# Design review: a nanobody against a cyanobacterial resolvase

Target, a resolvase from Cyanophyceae (possibly a single domain): MLLSVEAVQKYLNRSRASVYRYANTDPDLLTPPYNQTKLNPELRRDKDDALEFRPQEVRRFAEEVLGLHPTIQVQPPEETLTHDLMRQMLQELRAIRQLLEGRE

Starting nanobody (VHH): EVQLQASGGGLVQAGGSLRLSCAASGSVSEITVDAWYRQSPGKERELVAKSKSGKTSYADSVKGRFTISNDAAKNTVDLQMNSLKPEDTAVYYCNARVYYYTSGTYSARFVWGQGTQVTVSS

The site centered on the target's loop residues from Pro41 to Arg54, where acidic and basic side chains surround Leu43. Around them lay the target's N-terminus, Tyr34, Gln36 and a helix bearing Gln56, Glu57 and Arg60. Numbering is sequential along each chain, with no antibody scheme applied.

All structures and binding effects were computed, and none has been tested experimentally. Each design was made from the best one so far, called the template, and compared with it. Every replacement was in the binder.

## 1. Asp34 to Gln

Asp34, in CDR1, formed a salt bridge with target Arg45. For its replacement by Gln, the predicted binding verdict was strongly unfavorable. The variant could not be placed reliably on the target. Glutamine is longer and uncharged, and this template may have depended on the charge pair to hold Arg45.

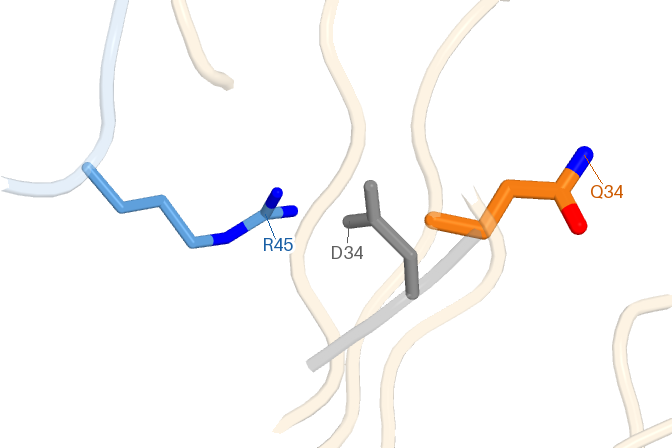
Asp34 to Gln beside target Arg45, with the old side chain gray, the new one orange and the target blue. Dashes in these pictures mark polar contacts in a single prediction; the text follows the consensus of the predictions, so the two can differ.

## 2. Asn95 to Trp

Asn95, at the base of CDR3, lay against target Arg45 and hydrogen-bonded to it through both backbone and side chain. The Trp variant's modeled grip was far looser than the template's. No dependable pose emerged. The large indole probably did not fit where a small amide had met the arginine.

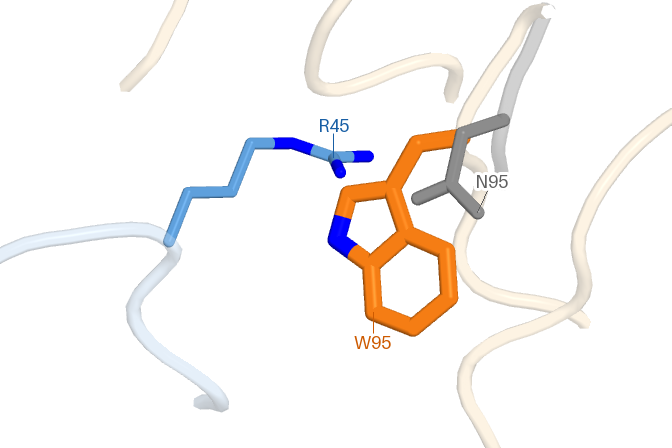
Asn95 to Trp near target Arg45, with the variant laid onto the template's pose.

## 3. Ser27 to Tyr and Tyr101 to His

Ser27 in CDR1 had no stable target contact, while Tyr101 in CDR3 hydrogen-bonded to target Gln56. Here the pair kept predicted binding about steady, and the template stayed. Neither new residue engaged the target consistently, but the pose shifted and binder Tyr106 settled against Gln56, possibly offsetting the lost bond.

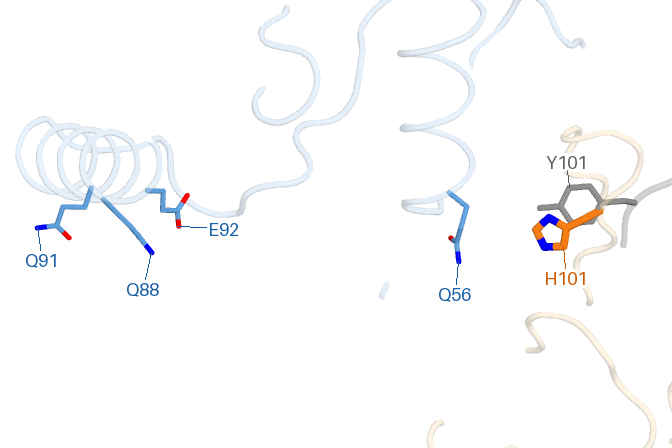
Tyr101 to His, with target Gln56, Gln88, Gln91 and Glu92.

## 4. Asn95 to Gln

This replacement kept the amide with which Asn95 bonded to target Arg45 but lengthened the side chain by one carbon. Under Gln, computed binding was worse, and the binder's placement was uncertain. Together with the Trp result, this suggested that position 95 needed a short side chain to meet Arg45 properly.

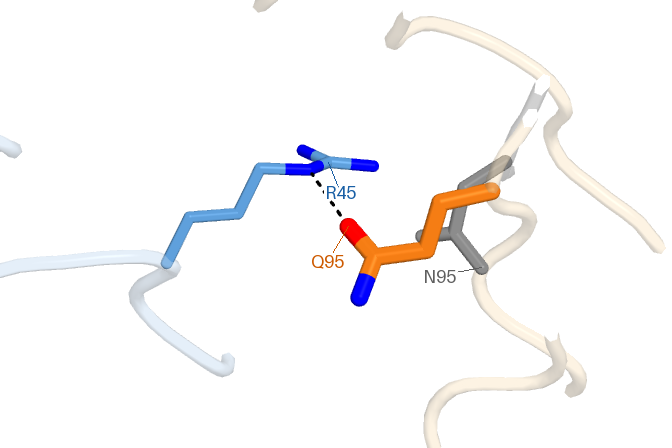
Asn95 to Gln beside target Arg45.

## 5. Arg97 to Tyr

Arg97 in CDR3 rested on target Glu42 and Leu43 and formed a salt bridge with Glu42, though it also sat near the like charge of target Arg45. For Tyr, the predicted verdict was unfavorable. Modeling gave no trustworthy pose. A broad, rigid ring may have suited this polar spot poorly.

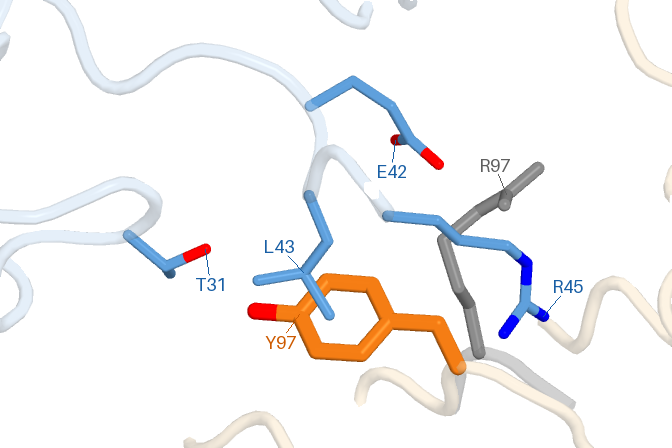
Arg97 to Tyr laid onto the template's pose, with target Thr31, Glu42, Leu43 and Arg45.

## 6. Tyr106 to Asp

Tyr106 in CDR3 leaned against target Tyr34. The Asp variant's expected grip was hardly tighter or looser than before, so it was not kept. Asp106 found no lasting partner, but in a shifted pose binder Ser107 hydrogen-bonded to target Arg54. The aromatic contact seemed dispensable in this template.

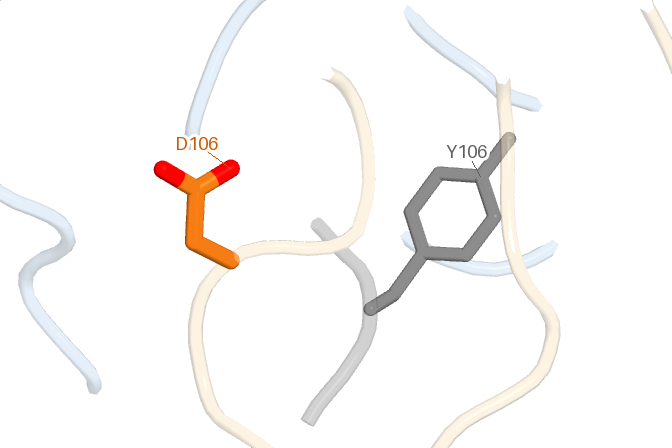
Tyr106 to Asp, with the old binder laid onto the new pose and no target residue near enough to draw.

## 7. Val33 to Asn and Arg97 to Ser

Val33 in CDR1 made no steady contact, while Arg97 paired with target Glu42, touched Leu43 and lay near Arg45. Here the two replacements raised predicted binding, and this design became the template.

The pose shifted. Asn33 lay against target Glu42 and hydrogen-bonded to Glu42, Arg45 and the Leu43 backbone, and its own backbone also bonded to Arg45. Ser97 hydrogen-bonded to Glu42 and, through its backbone, to target Arg54. Binder Lys52 gained packing with target Leu2, Glu42 and Glu52, while Arg45 lost its salt bridge with binder Asp34 and its packing with binder Asn95. The new polar network and relief of charge repulsion may both have helped, but neither replacement was tried alone.

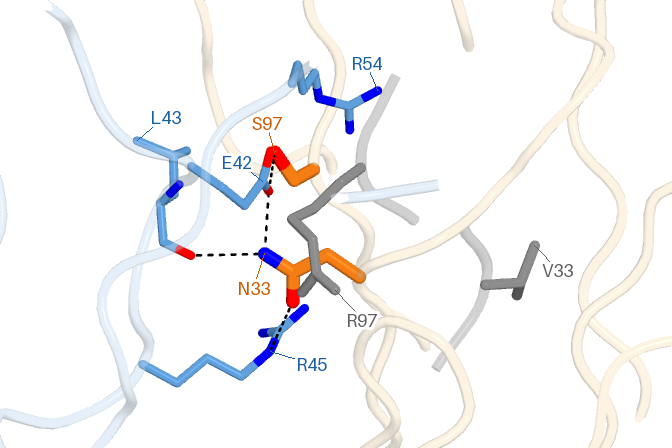
Val33 to Asn and Arg97 to Ser, with target Glu42, Leu43, Arg45 and Arg54.

## 8. Ser53 to Glu and Ser97 to Thr

Ser53 in CDR2 touched target Leu2 and hydrogen-bonded to its backbone, and Ser97 bonded to target Glu42 and Arg54. Under these replacements, modeled binding was far worse, with no convincing pose. Either serine may have occupied a space too tight for a larger residue.

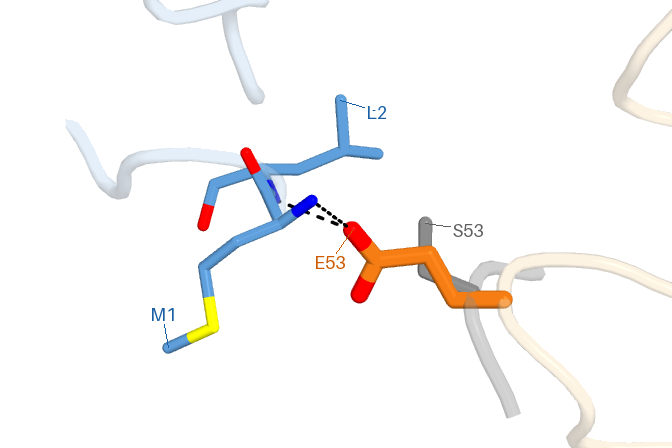
Ser53 to Glu beside target Met1 and Leu2.

## 9. Tyr99 to Arg and Ser103 to Gly

In CDR3, Tyr99 lay against target Arg54, and Ser103 had no regular partner. For this pair, the computed verdict was strongly unfavorable, and no reliable complex was found. Arg99 may have been repelled by Arg54, or glycine may have made the loop too flexible.

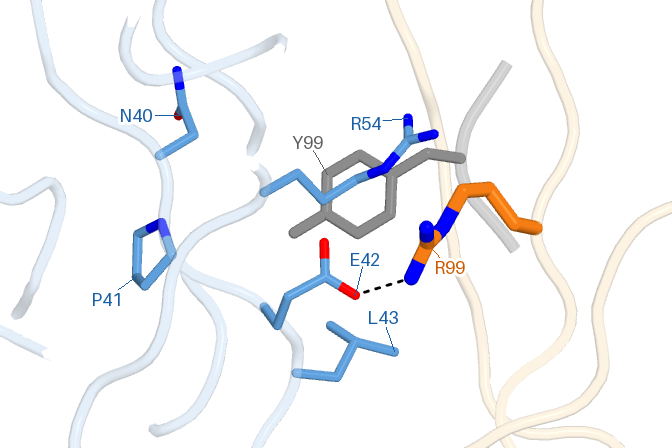
Tyr99 to Arg, with target Asn40 through Leu43 and Arg54.

## 10. Asp34 to Thr and Tyr106 to Val

By now Asp34 only grazed target Arg45, while Tyr106 rested on target Gln56 and Arg60. The double variant's predicted grip was looser than before. Thr34 stayed marginal, and Val106 merely brushed target Tyr34 and Arg54.

In the shifted pose, binder Tyr101 bonded to target Arg54 and binder Phe110 met target Arg44. However, binder Asn33 lost its packing with target Glu42, and binder Ser53 its bond to target Leu2. That rearrangement may have cost more than it returned, whichever replacement caused it.

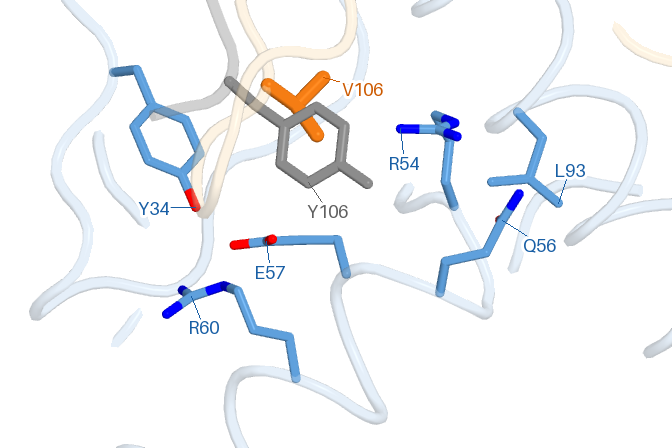
Tyr106 to Val, with target Tyr34, Arg54, Gln56, Glu57 and Arg60.

## 11. Asn33 to Gly and Phe110 to Glu

Asn33 bonded to target Glu42, Leu43 and Arg45, and Phe110 in CDR3 covered Leu43 and Arg45. Here the replacements sharply lowered expected binding and left the pose unresolved. Glycine has no amide side chain and glutamate is a poor partner for leucine, so either could have undermined the hold on this loop.

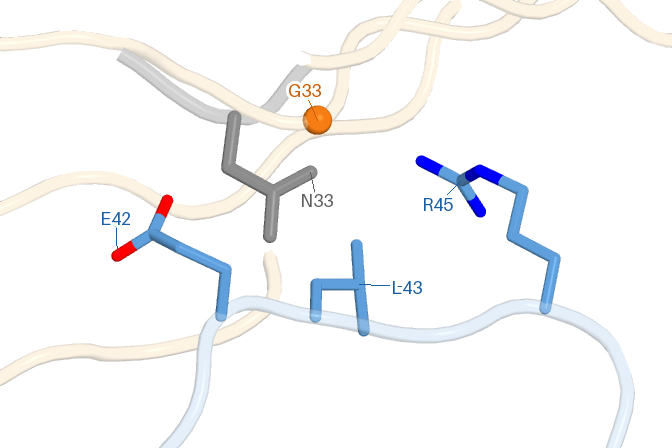
Asn33 to Gly, with target Glu42, Leu43 and Arg45.

## 12. Lys52 to Arg

Lys52 in CDR2 touched target Leu2, Glu42 and Glu52, forming a salt bridge with the last. Under Arg, predicted binding was better, and the replacement joined the template.

Arg52 kept the salt bridge, lay against target Leu2, Glu42 and Asp49, and hydrogen-bonded to the target backbone at Glu42, Leu43 and Ala50. The pose shifted, bringing binder Thr32 against Leu2. The flat guanidinium group can reach several backbone carbonyls at once, but the gain may equally have come from a better overall fit than lysine gave.

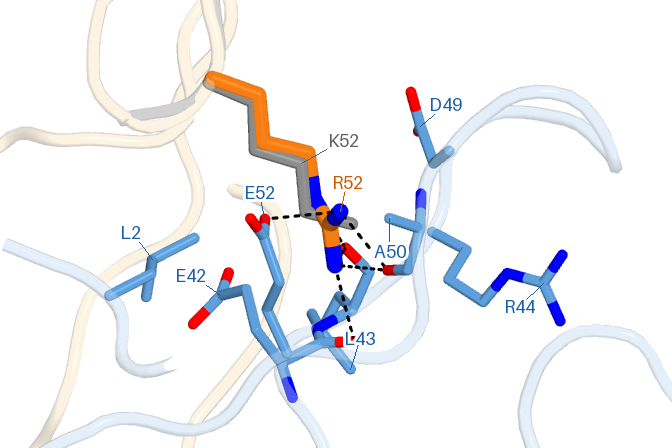
Lys52 to Arg, with the old binder laid onto the new pose, among target Leu2, Glu42, Leu43, Asp49, Ala50 and Glu52.

## 13. Ala108 to Leu

Ala108 in CDR3 scarcely reached target Leu43. For Leu, the modeled binding verdict was favorable, and this design became the template. Leu108 nestled among target Tyr34, Glu42, Leu43 and Arg54, probably filling space that alanine had left open and burying more nonpolar surface. Elsewhere, binder Ser29 gained a hydrogen bond to Arg54, and binder Glu30 lost one to the backbone of target Met1.

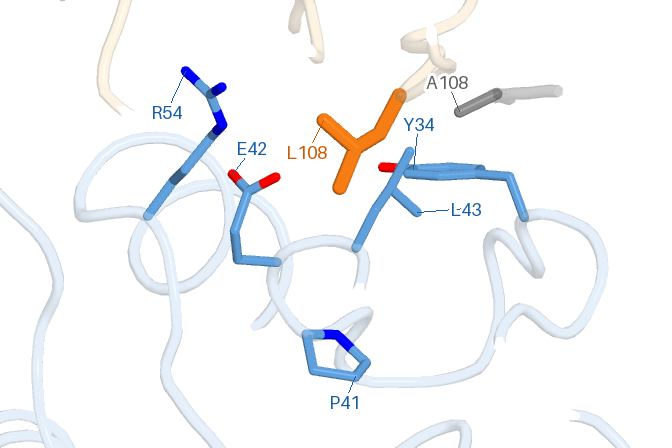
Ala108 to Leu, with target Tyr34, Pro41, Glu42, Leu43 and Arg54.

## 14. Glu30 to Val and Lys50 to Glu

Glu30 in CDR1 bonded through its backbone to target Arg54. Lys50 in CDR2 lay along target Arg45 and formed salt bridges with target Asp46 and Asp49. The variant's computed grip was far looser, and it had no well-defined pose. Placing a negative charge beside those aspartates was the likelier cause, although Val30 could not be excluded.

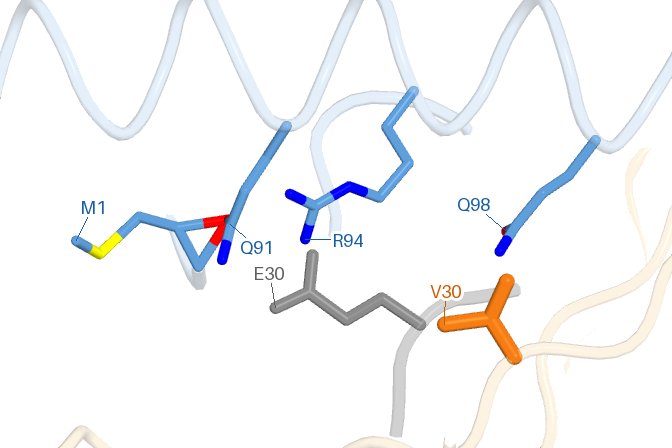
Glu30 to Val laid onto the template's pose, with target Met1, Gln91, Arg94 and Gln98.

## 15. Ser29 to Thr

Ser29 in CDR1 hydrogen-bonded to target Arg54. Here Thr kept predicted binding roughly steady, and the template retained Ser. Thr29 made the same bond, suggesting that either hydroxyl would serve. Binder Glu30 regained its bond to the backbone of target Met1, while binder Ser53 lost its bond to that of target Leu2.

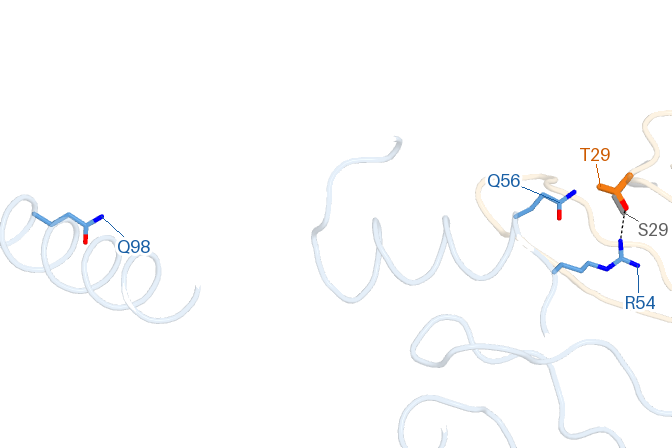
Ser29 to Thr, with target Arg54, Gln56 and Gln98.

## 16. Arg52 to Lys and Ser97 to Arg

Both replacements restored starting residues. Arg52 had paired with target Glu52 and bonded to the nearby loop backbone, and Ser97 had bonded to target Glu42 and Arg54 while touching Leu43. Under the double reversion, expected binding was far worse, with no credible pose. Besides undoing design 12, it probably forced a long, positive side chain into space now shared with binder Asn33 and Leu108.

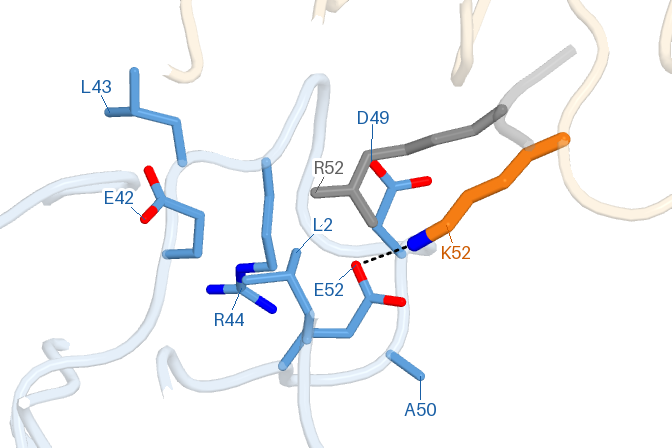
Arg52 to Lys, with target Leu2, Glu42, Leu43, Asp49, Ala50 and Glu52.

## 17. Ser97 to Asp and Tyr106 to Met

Ser97 contacted target Glu42, Leu43 and Arg54, and Tyr106 now rested on target Tyr34 and Arg60. For this pair, the predicted verdict was strongly unfavorable, and the binder could not be positioned with confidence. Repulsion between Asp97 and Glu42 was a plausible cause, but the effect of Met106 was not separated from it.

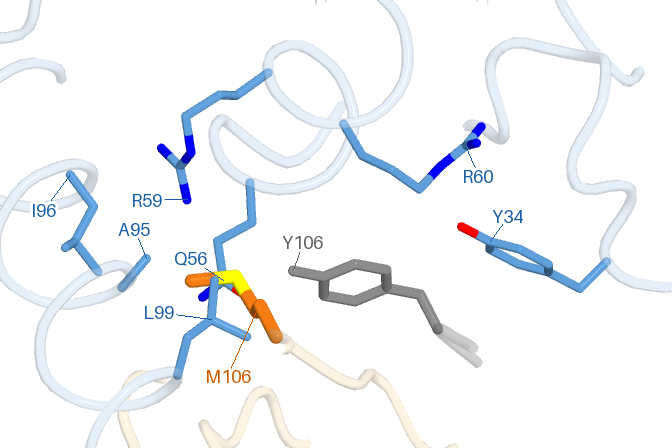
Tyr106 to Met laid onto the template's pose, with target Tyr34, Gln56, Arg59 and Arg60.

## 18. Arg52 to Leu

Arg52 touched target Leu2, Glu42 and Asp49, bonded to the loop backbone and paired with target Glu52. The Leu variant's modeled grip was about the same as before, and the template kept Arg.

Leu52 contacted only Leu2. Binder Thr32 lost its packing with Leu2, binder Ser53 its bond to that residue, and binder Lys50 its salt bridge with target Asp46. The contacts did not explain the unchanged result, which suggested that arginine's polar network was not essential.

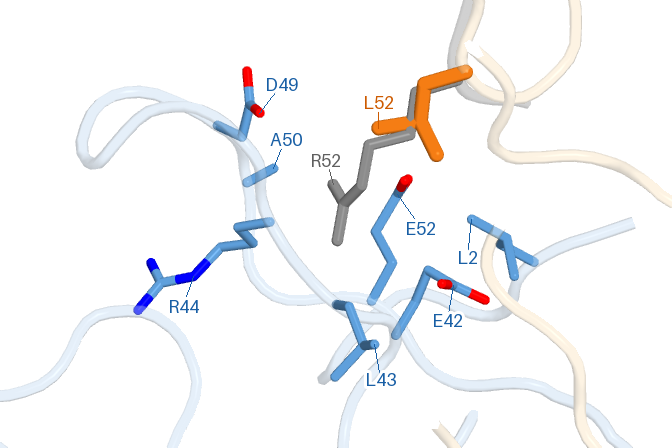
Arg52 to Leu, with target Leu2, Glu42, Leu43, Asp49, Ala50 and Glu52.

## 19. Tyr99 to Gly

Tyr99 lay across target Arg54, Gln56 and Glu57 and hydrogen-bonded to Glu57. Here Gly lowered predicted binding and was not kept. Gly99 only skimmed Arg54. Binder Tyr106 gained a backbone bond to target Tyr34 but left target Arg60, binder Leu108 left Tyr34, and binder Glu30 lost its bond to Arg54. The ring probably both covered the target surface and steadied neighboring contacts.

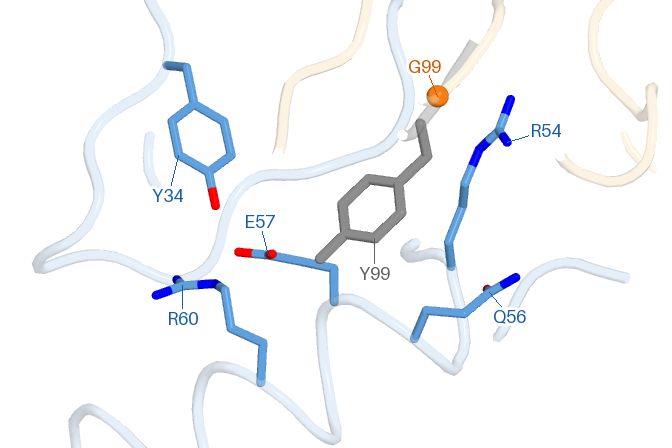
Tyr99 to Gly, with target Tyr34, Arg54, Gln56, Glu57 and Arg60.

## The best design and what the target favored

Design 13 was the best overall, carrying Val33 to Asn, Lys52 to Arg, Arg97 to Ser and Ala108 to Leu. Its predicted binding was far better than the starting nanobody's, and its interface was modeled with confidence.

Its sequence: EVQLQASGGGLVQAGGSLRLSCAASGSVSEITNDAWYRQSPGKERELVAKSRSGKTSYADSVKGRFTISNDAAKNTVDLQMNSLKPEDTAVYYCNASVYYYTSGTYSLRFVWGQGTQVTVSS

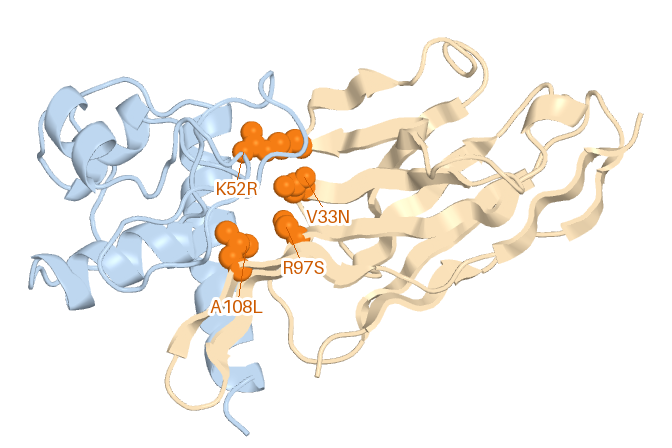
The whole complex, with the target pale blue, the binder pale orange and side chains that differ from the start as orange spheres.

The predictions favored short, neutral, polar side chains facing target Glu42 and Arg45: binder Asn95, together with Asn33 and Ser97, which earned their credit as a pair. Binder Ala35, Tyr37, Lys50 and Phe110 also surrounded Arg45, and Lys50 matched target Asp46 and Asp49, though none of these was varied alone.

Beside that polar center, the models favored hydrophobic bulk at binder position 108, against target Tyr34 and Leu43, and a tyrosine at position 99 across target Arg54 and the adjacent helix. At binder position 52 they preferred Arg to Lys, with Leu doing about as well as Arg. Binder positions 27, 29, 101 and, in the starting template, 106 tolerated change without gain.

The predictions argued against enlarging binder Asn95, putting Tyr at position 97 or stripping the side chain from Tyr99, and against Gln at position 34 while Asp34 paired with target Arg45. Less directly, the paired replacements warned against crowding binder Ser53 or Ser97, and against placing like charges opposite target Glu42, Asp46, Asp49 or Arg54.